Designing a nanobody against ribosomal protein L17

The target is bacterial 50S ribosomal protein L17: MRHQKKRRIMLPKGRREALIRGLAQSLVLHEQIKTTEARAKVLKGFVDKLINHAKKEDKVSAIRSVNEHLYDKNAAKKLIEVIATRYTDKTSGYTKTIKAGCRAGDSAPMVIVKLT

The starting nanobody, numbered sequentially along its chain: QVQLVESGGGSVQPGGSLRLSCVVSGYTDGLFEYGWFRQVPGKGLEWVSGIFSFLDITYYADSVKGRFTISQDNAKNTVYLQMNSLKPEDTAMYYCAAKGYGRGRGDEYDYWGKGTQVTVSS

Co-folded model of the target and the binder:
Amino acid sequence: MRHQKKRRIMLPKGRREALIRGLAQSLVLHEQIKTTEARAKVLKGFVDKLINHAKKEDKVSAIRSVNEHLYDKNAAKKLIEVIATRYTDKTSGYTKTIKAGCRAGDSAPMVIVKLT
Amino acid sequence: QVQLVESGGGSVQPGGSLRLSCVVSGYTDGLFEYGWFRQVPGKGLEWVSGIFSFLDITYYADSVKGRFTISQDNAKNTVYLQMNSLKPEDTAMYYCAAKGYGRGRGDEYDYWGKGTQVTVSS
């Protein structure tokens, strides 16, 4: 019997951090991604923090803060030059989640995460 | 590994000019920031100038603003520091440094060259 419960992230801390960073970079580059609901909750908080780093008034500090958390120069550049300028009037809620059914195999709830 | 090699130092009279070069080798795609630092013997390191490699954004210490220009040539993996209107206070060992993605904290740099001496005297 397949379980319908949401699956927890069961990776070691270092691997969990690498996974979330990879998802965040994909979200920045493509502006939407499909992932599990569990991952999306963690991703949304991380992306909110990342965009707020990119929005800092001190440009040197903003660039350094973003680049401490990312590995892809194209994602980092887009975040700083394009995405950070979109959200002048808010400090959170930069993503939205759309239900996307369940993953085959383990029936994990899936969502599409989009930049707003 | 990343290696940085500085050159172009020397002796000049006050008001003179020098151009320092920093040749960067190894895995350069993982680097996002280059900087120049200087040190007078017996004193701490002083940050001089920085450049964000893929954003082409430059910034300077107040003590050198308007006199020094940092630039880069990505095809040659080289960072430059053009130093004009040199003063005796600019006498120091000058170091090139680099900072990589996902490494370090704040203003800490990950890779350092051996330095090149600049002496400004009559």

All structures and binding effects here are computed, not measured, and may be mistaken.

The first variant is F32P, in the nanobody's CDR1. The starting design has no reliable pose, so Phe32 has no known partners. What the variant does to predicted binding is reduce it. The pose stays uncertain, leaving no contacts to explain why.

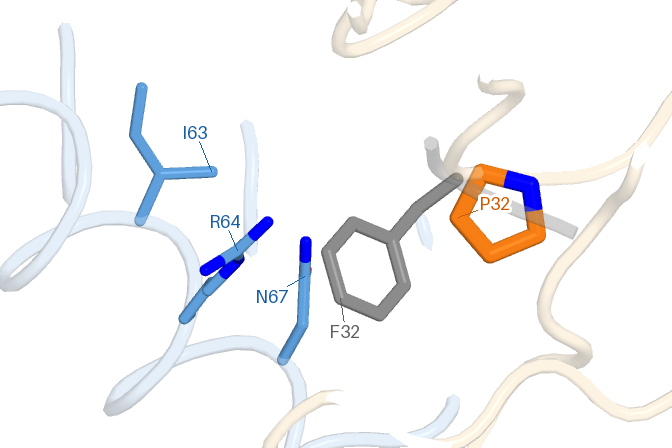
F32P near the target's Ile63, Arg64 and Asn67, with the old side chain gray, the new one orange and target residues blue. In every panel, a dashed line is a polar contact in that particular model; only those that persist from model to model count as bonds in the text.

E33W replaces the neighboring CDR1 glutamate, also without known partners. The nanobody is now predicted to bind less readily. Again no dependable pose emerges, though losing a negative charge could matter against such a basic target.

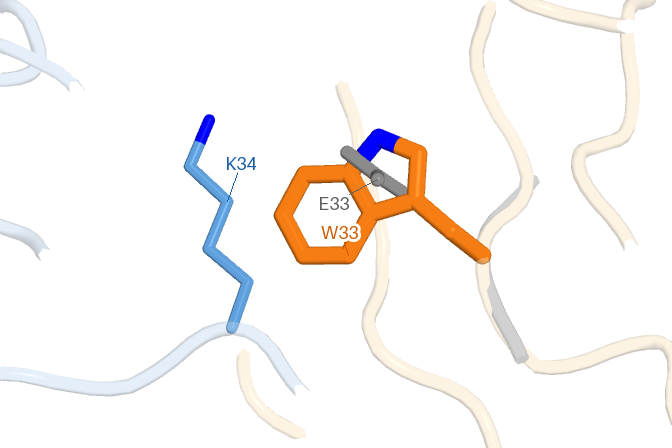
E33W near the target's Lys34, with the old binder laid onto the new pose.

F32Y adds a hydroxyl to the Phe32 ring. Predicted binding is preserved, and the pose remains unresolved. One large aromatic seems much like another here.

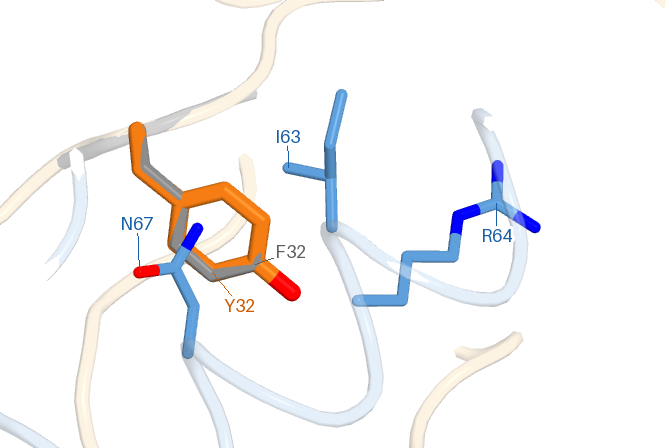
F32Y beside the target's Ile63, Arg64 and Asn67.

F52G removes a CDR2 ring whose contacts are likewise unknown. Modelled binding is reduced. No trustworthy pose shows why, but glycine gives up hydrophobic surface and can loosen a loop.

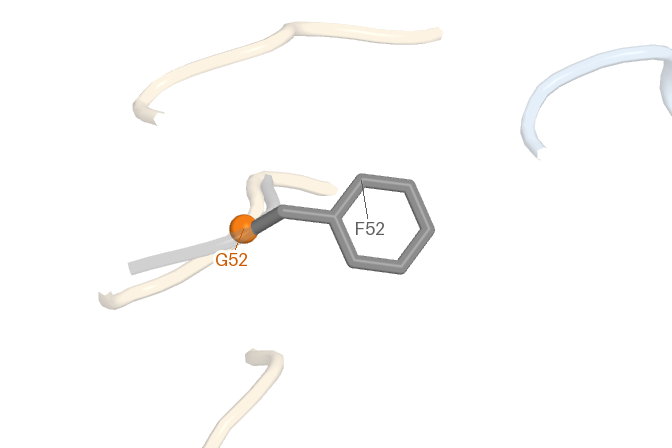
F52G, with the old binder laid onto the new pose.

F32S puts a small polar residue in place of Phe32. The predicted effect is to improve binding. A credible pose appears, with Ser32 against the target's Asn67. Perhaps serine lets the loop settle where aromatics are too bulky and proline too rigid. This becomes the working design.

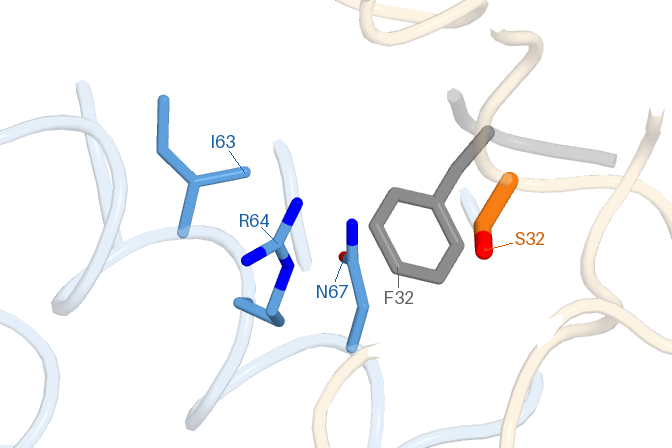
F32S with the target's Ile63, Arg64 and Asn67.

Y101E changes a CDR3 tyrosine that rests on the target's Asn67, Tyr71 and Lys73. The nanobody is predicted to bind far less readily, and the pose becomes unreliable. Even with a lysine nearby, a carboxylate seems a poor substitute for a flat ring.

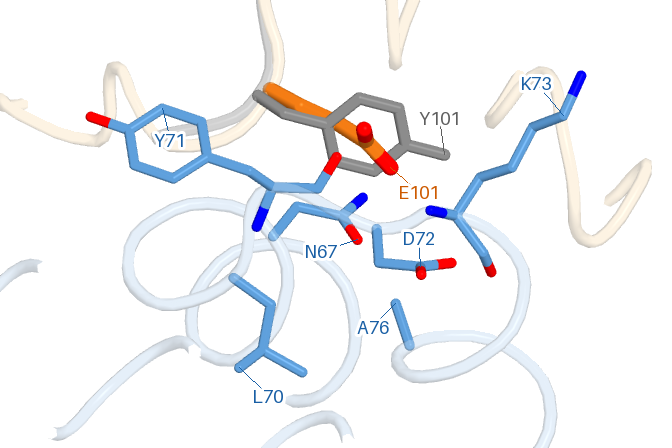
Y101E laid onto the earlier pose, near the target's Asn67, Leu70, Tyr71 and Lys73.

L55V shortens a CDR2 leucine touching the target's Ile63, Lys77, Ile80 and Glu81. Computed binding is preserved. Valine keeps only Glu81, the nanobody's Ile57 moves from Lys59 to Ile63, and its Gly106 loses a backbone hydrogen bond to Glu68. The shift at Ile57 may partly compensate. Leucine stays.

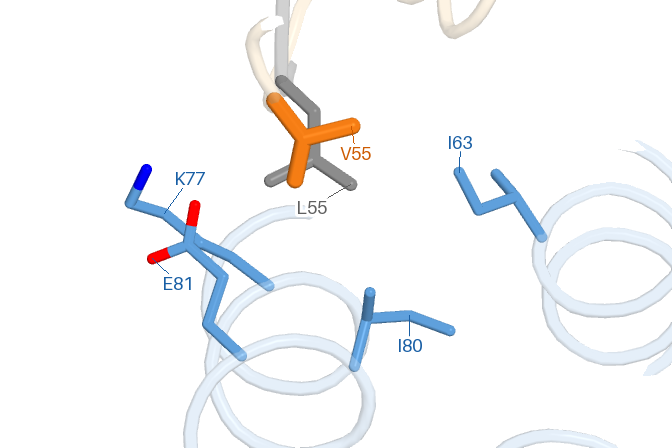
L55V with the target's Ile63, Lys77, Ile80 and Glu81.

F54Y modifies a CDR2 ring lying against the target's Ile63, Asn67, Ala76 and Lys77. Predicted binding is about unchanged. Tyrosine adds a hydrogen bond to Asn67 but leaves Ile63, plausibly an even trade. Phenylalanine stays.

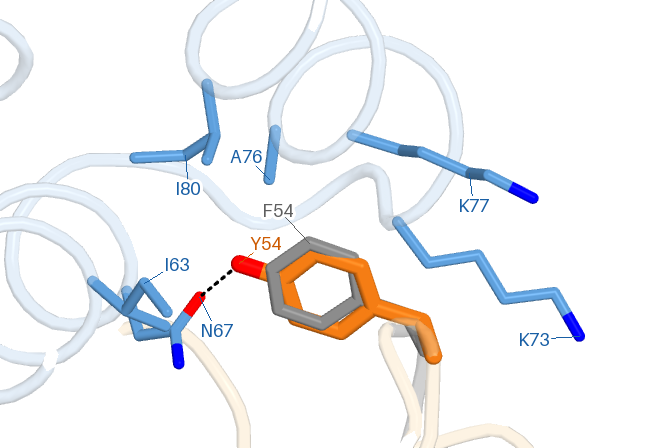
F54Y among the target's Ile63, Asn67, Ala76 and Lys77.

Y59I replaces a CDR2 tyrosine that touches the target's Val60 and both leans on and hydrogen bonds to Arg64. The variant reduces predicted binding. Isoleucine contacts Lys59 and Val60 but not Arg64, and the pose shifts, with the nanobody's Leu55 changing partners and Ser32 leaving Asn67. Losing the hold on Arg64 is a likely cause.

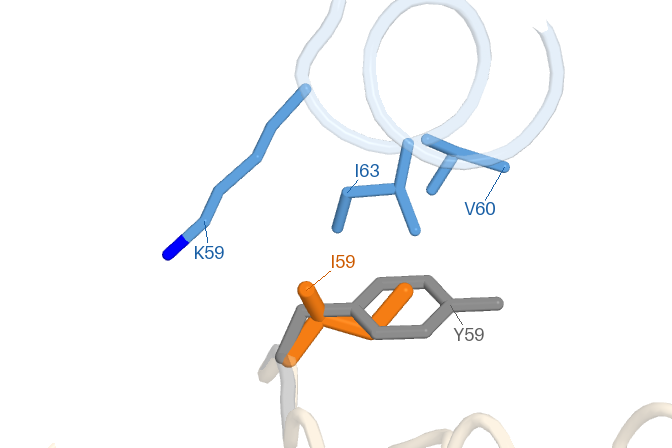
Y59I near the target's Lys59, Val60 and Ile63, with the old binder laid onto the new pose.

F52N alters the CDR2 ring that now covers the target's Val60, Ile63 and Arg64. The nanobody is expected to bind much less readily, and no convincing pose remains. Like glycine earlier, asparagine probably cannot cover this largely greasy patch.

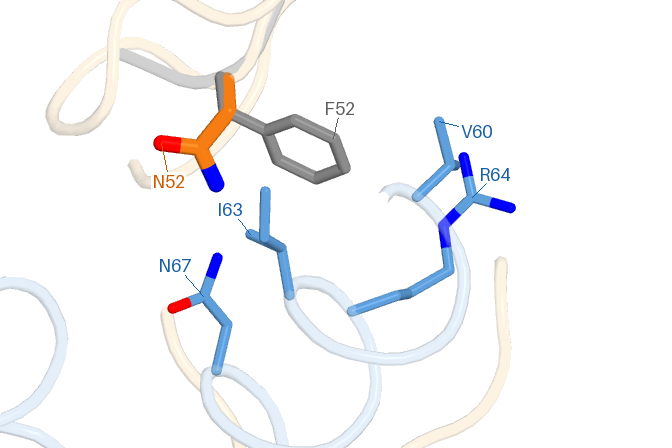
F52N laid onto the earlier pose, by the target's Val60, Ile63, Arg64 and Asn67.

I57W enlarges a CDR2 residue that touches only the target's Lys59. Predicted binding is enhanced. Tryptophan spans Lys59, Val60 and Ile63, while the nanobody's Phe54 gains Ile80 and Ser32 lets go of Asn67. The broad indole likely buries more of the helix's nonpolar face. Trp57 joins the working design.

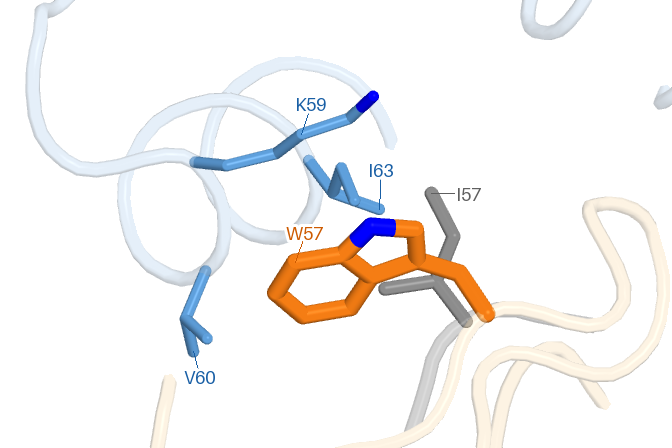
I57W against the target's Lys59, Val60 and Ile63.

W57S swaps that tryptophan, spread over the target's Lys59, Val60 and Ile63, for serine. Modelled binding is sharply reduced, and the pose is no longer dependable. Serine is presumably too small and polar to cover the same surface.

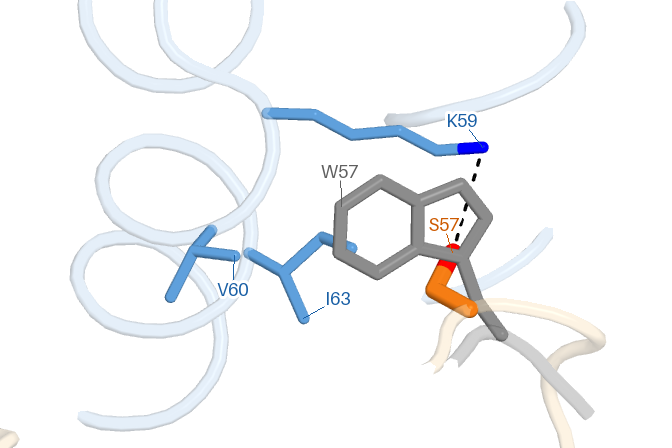
W57S by the target's Lys59, Val60 and Ile63.

Y59E puts an acid in place of the tyrosine that contacts the target's Val60 and hydrogen bonds to Arg64. The predicted effect is a large loss of binding, with no reliable pose. Glutamate could in principle pair with arginine, but this result and Y59I suggest the site needs tyrosine's mix of ring and hydroxyl.

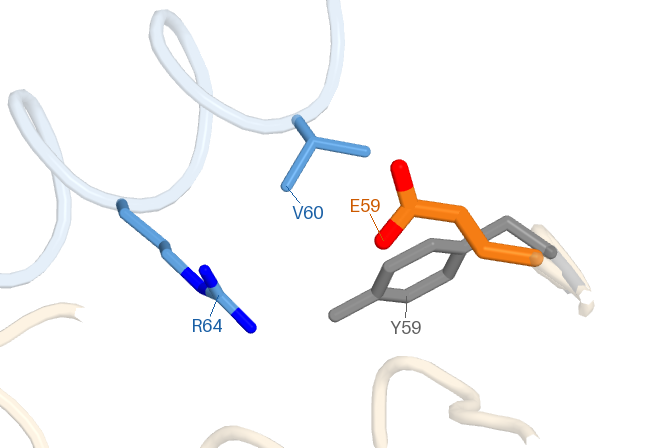
Y59E laid onto the earlier pose, near the target's Val60 and Arg64.

D107W+Y109Q changes two CDR3 residues that only graze the target's Arg64. The nanobody is predicted to bind less readily. Trp107 still just brushes Arg64, Gln109 finds no steady partner, and the nanobody's Gly106 loses its backbone hydrogen bond to Arg64. That loss may contribute, but the mutations cannot be judged separately.

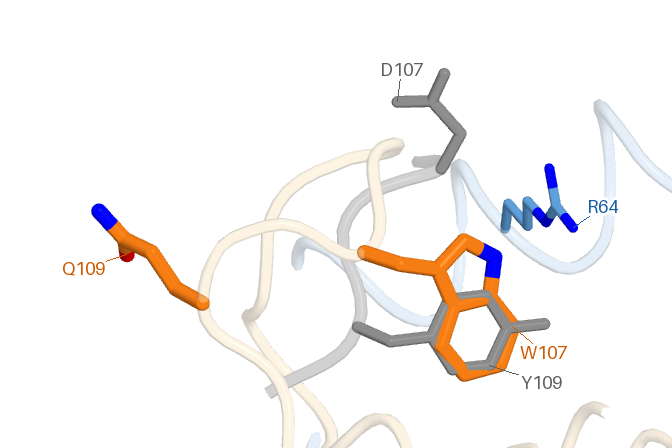
D107W+Y109Q near the target's Arg64, with the old binder laid onto the new pose.

W57E replaces the tryptophan on the target's Lys59, Val60 and Ile63 with an acid. Computed binding is diminished. Glutamate forms a salt bridge with Lys59 and keeps Ile63, but gives up Val60. Elsewhere, Ser32 and Tyr59 regain contacts, while Phe54 loses the target's Ile80 and Gly106 its bond to Arg64. The charge pair may explain why glutamate costs less than serine, yet broad coverage seems worth more.

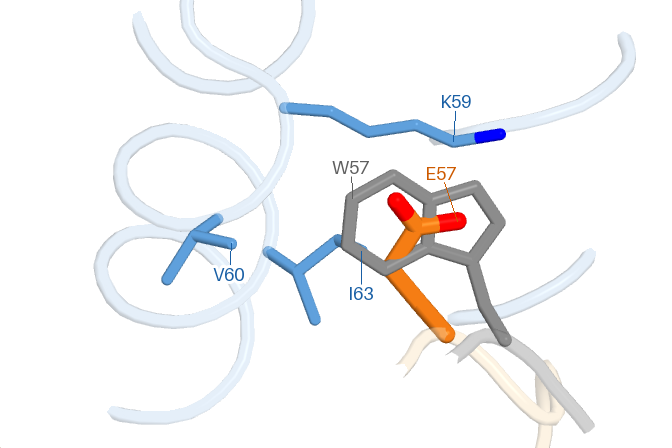
W57E with the target's Lys59, Val60 and Ile63.

Y101H+G106N changes two CDR3 residues: the tyrosine on the target's Asn67, Tyr71 and Lys73, and the glycine whose backbone bonds to Arg64 and Glu68. Predicted binding is improved. His101 keeps the tyrosine's partners and adds a hydrogen bond to the backbone of Leu70, while Asn106 keeps only the bond to Arg64. In CDR1, the backbones of Asp29 and Leu31 now bond to the target's Lys73, and Glu33 meets Arg64. The loops may be seating more snugly, though neither mutation can take the credit alone. Both are carried forward.

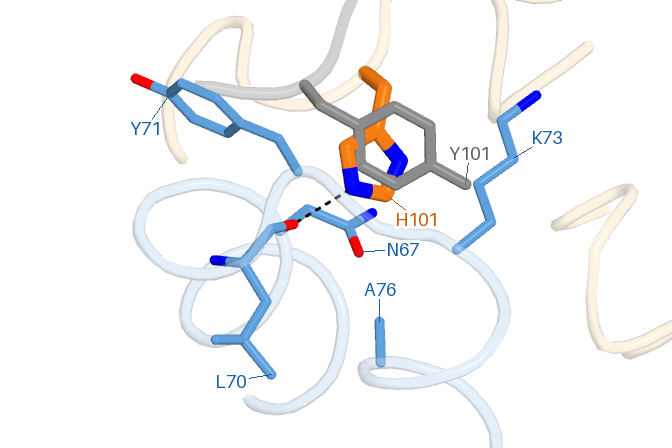
Y101H among the target's Asn67, Leu70, Tyr71, Lys73 and Ala76.

G102M gives a side chain to a CDR3 glycine that skims the target's Asn67 and Glu68. The variant improves predicted binding. Methionine settles against the target's Tyr71, where its flexible, nonpolar chain probably covers exposed ring surface. It is kept.

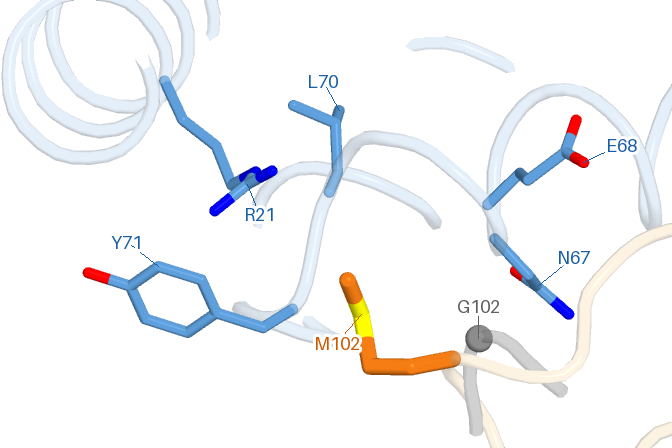
G102M near the target's Arg21, Asn67, Glu68 and Tyr71.

The best design overall is F32S+I57W+Y101H+G102M+G106N. It is predicted to bind far better than the start, with moderate confidence in the modelled interface.

Its sequence is: QVQLVESGGGSVQPGGSLRLSCVVSGYTDGLSEYGWFRQVPGKGLEWVSGIFSFLDWTYYADSVKGRFTISQDNAKNTVYLQMNSLKPEDTAMYYCAAKGHMRGRNDEYDYWGKGTQVTVSS

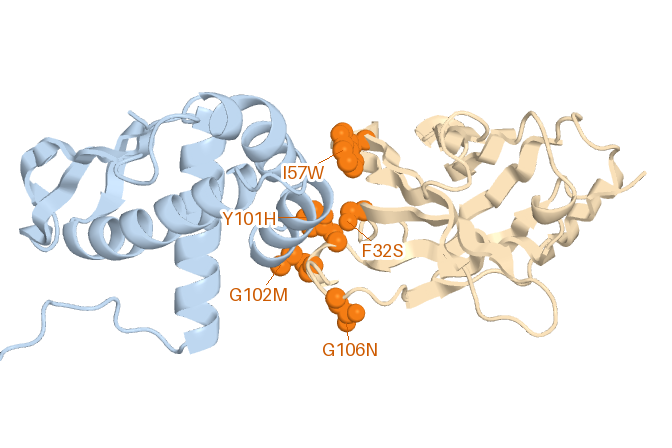
The final complex, with the target pale blue, the nanobody pale orange and mutated side chains as orange spheres.

The predictions favor a binder that covers the target's helical surface around Val60, Ile63 and Arg64 with large CDR2 rings: Phe52, Trp57 and Tyr59, the last hydrogen bonding to Arg64. The nanobody's Phe54 and Leu55 extend that cover toward the target's Lys77 and Ile80, and tolerate tyrosine and valine respectively. In CDR3, they favor a ring at 101 and methionine at 102, both against the target's Tyr71. In CDR1, they favor a small serine at 32 and keeping Glu33, which ends up in a salt bridge with the target's Arg64.

They argue against stripping the rings at 52, 57, 59 or 101, and against proline at 32. Above all, the target's positive charge does not make every acid useful: glutamate at 57, 59 or 101 lowers predicted binding each time it displaces an aromatic side chain.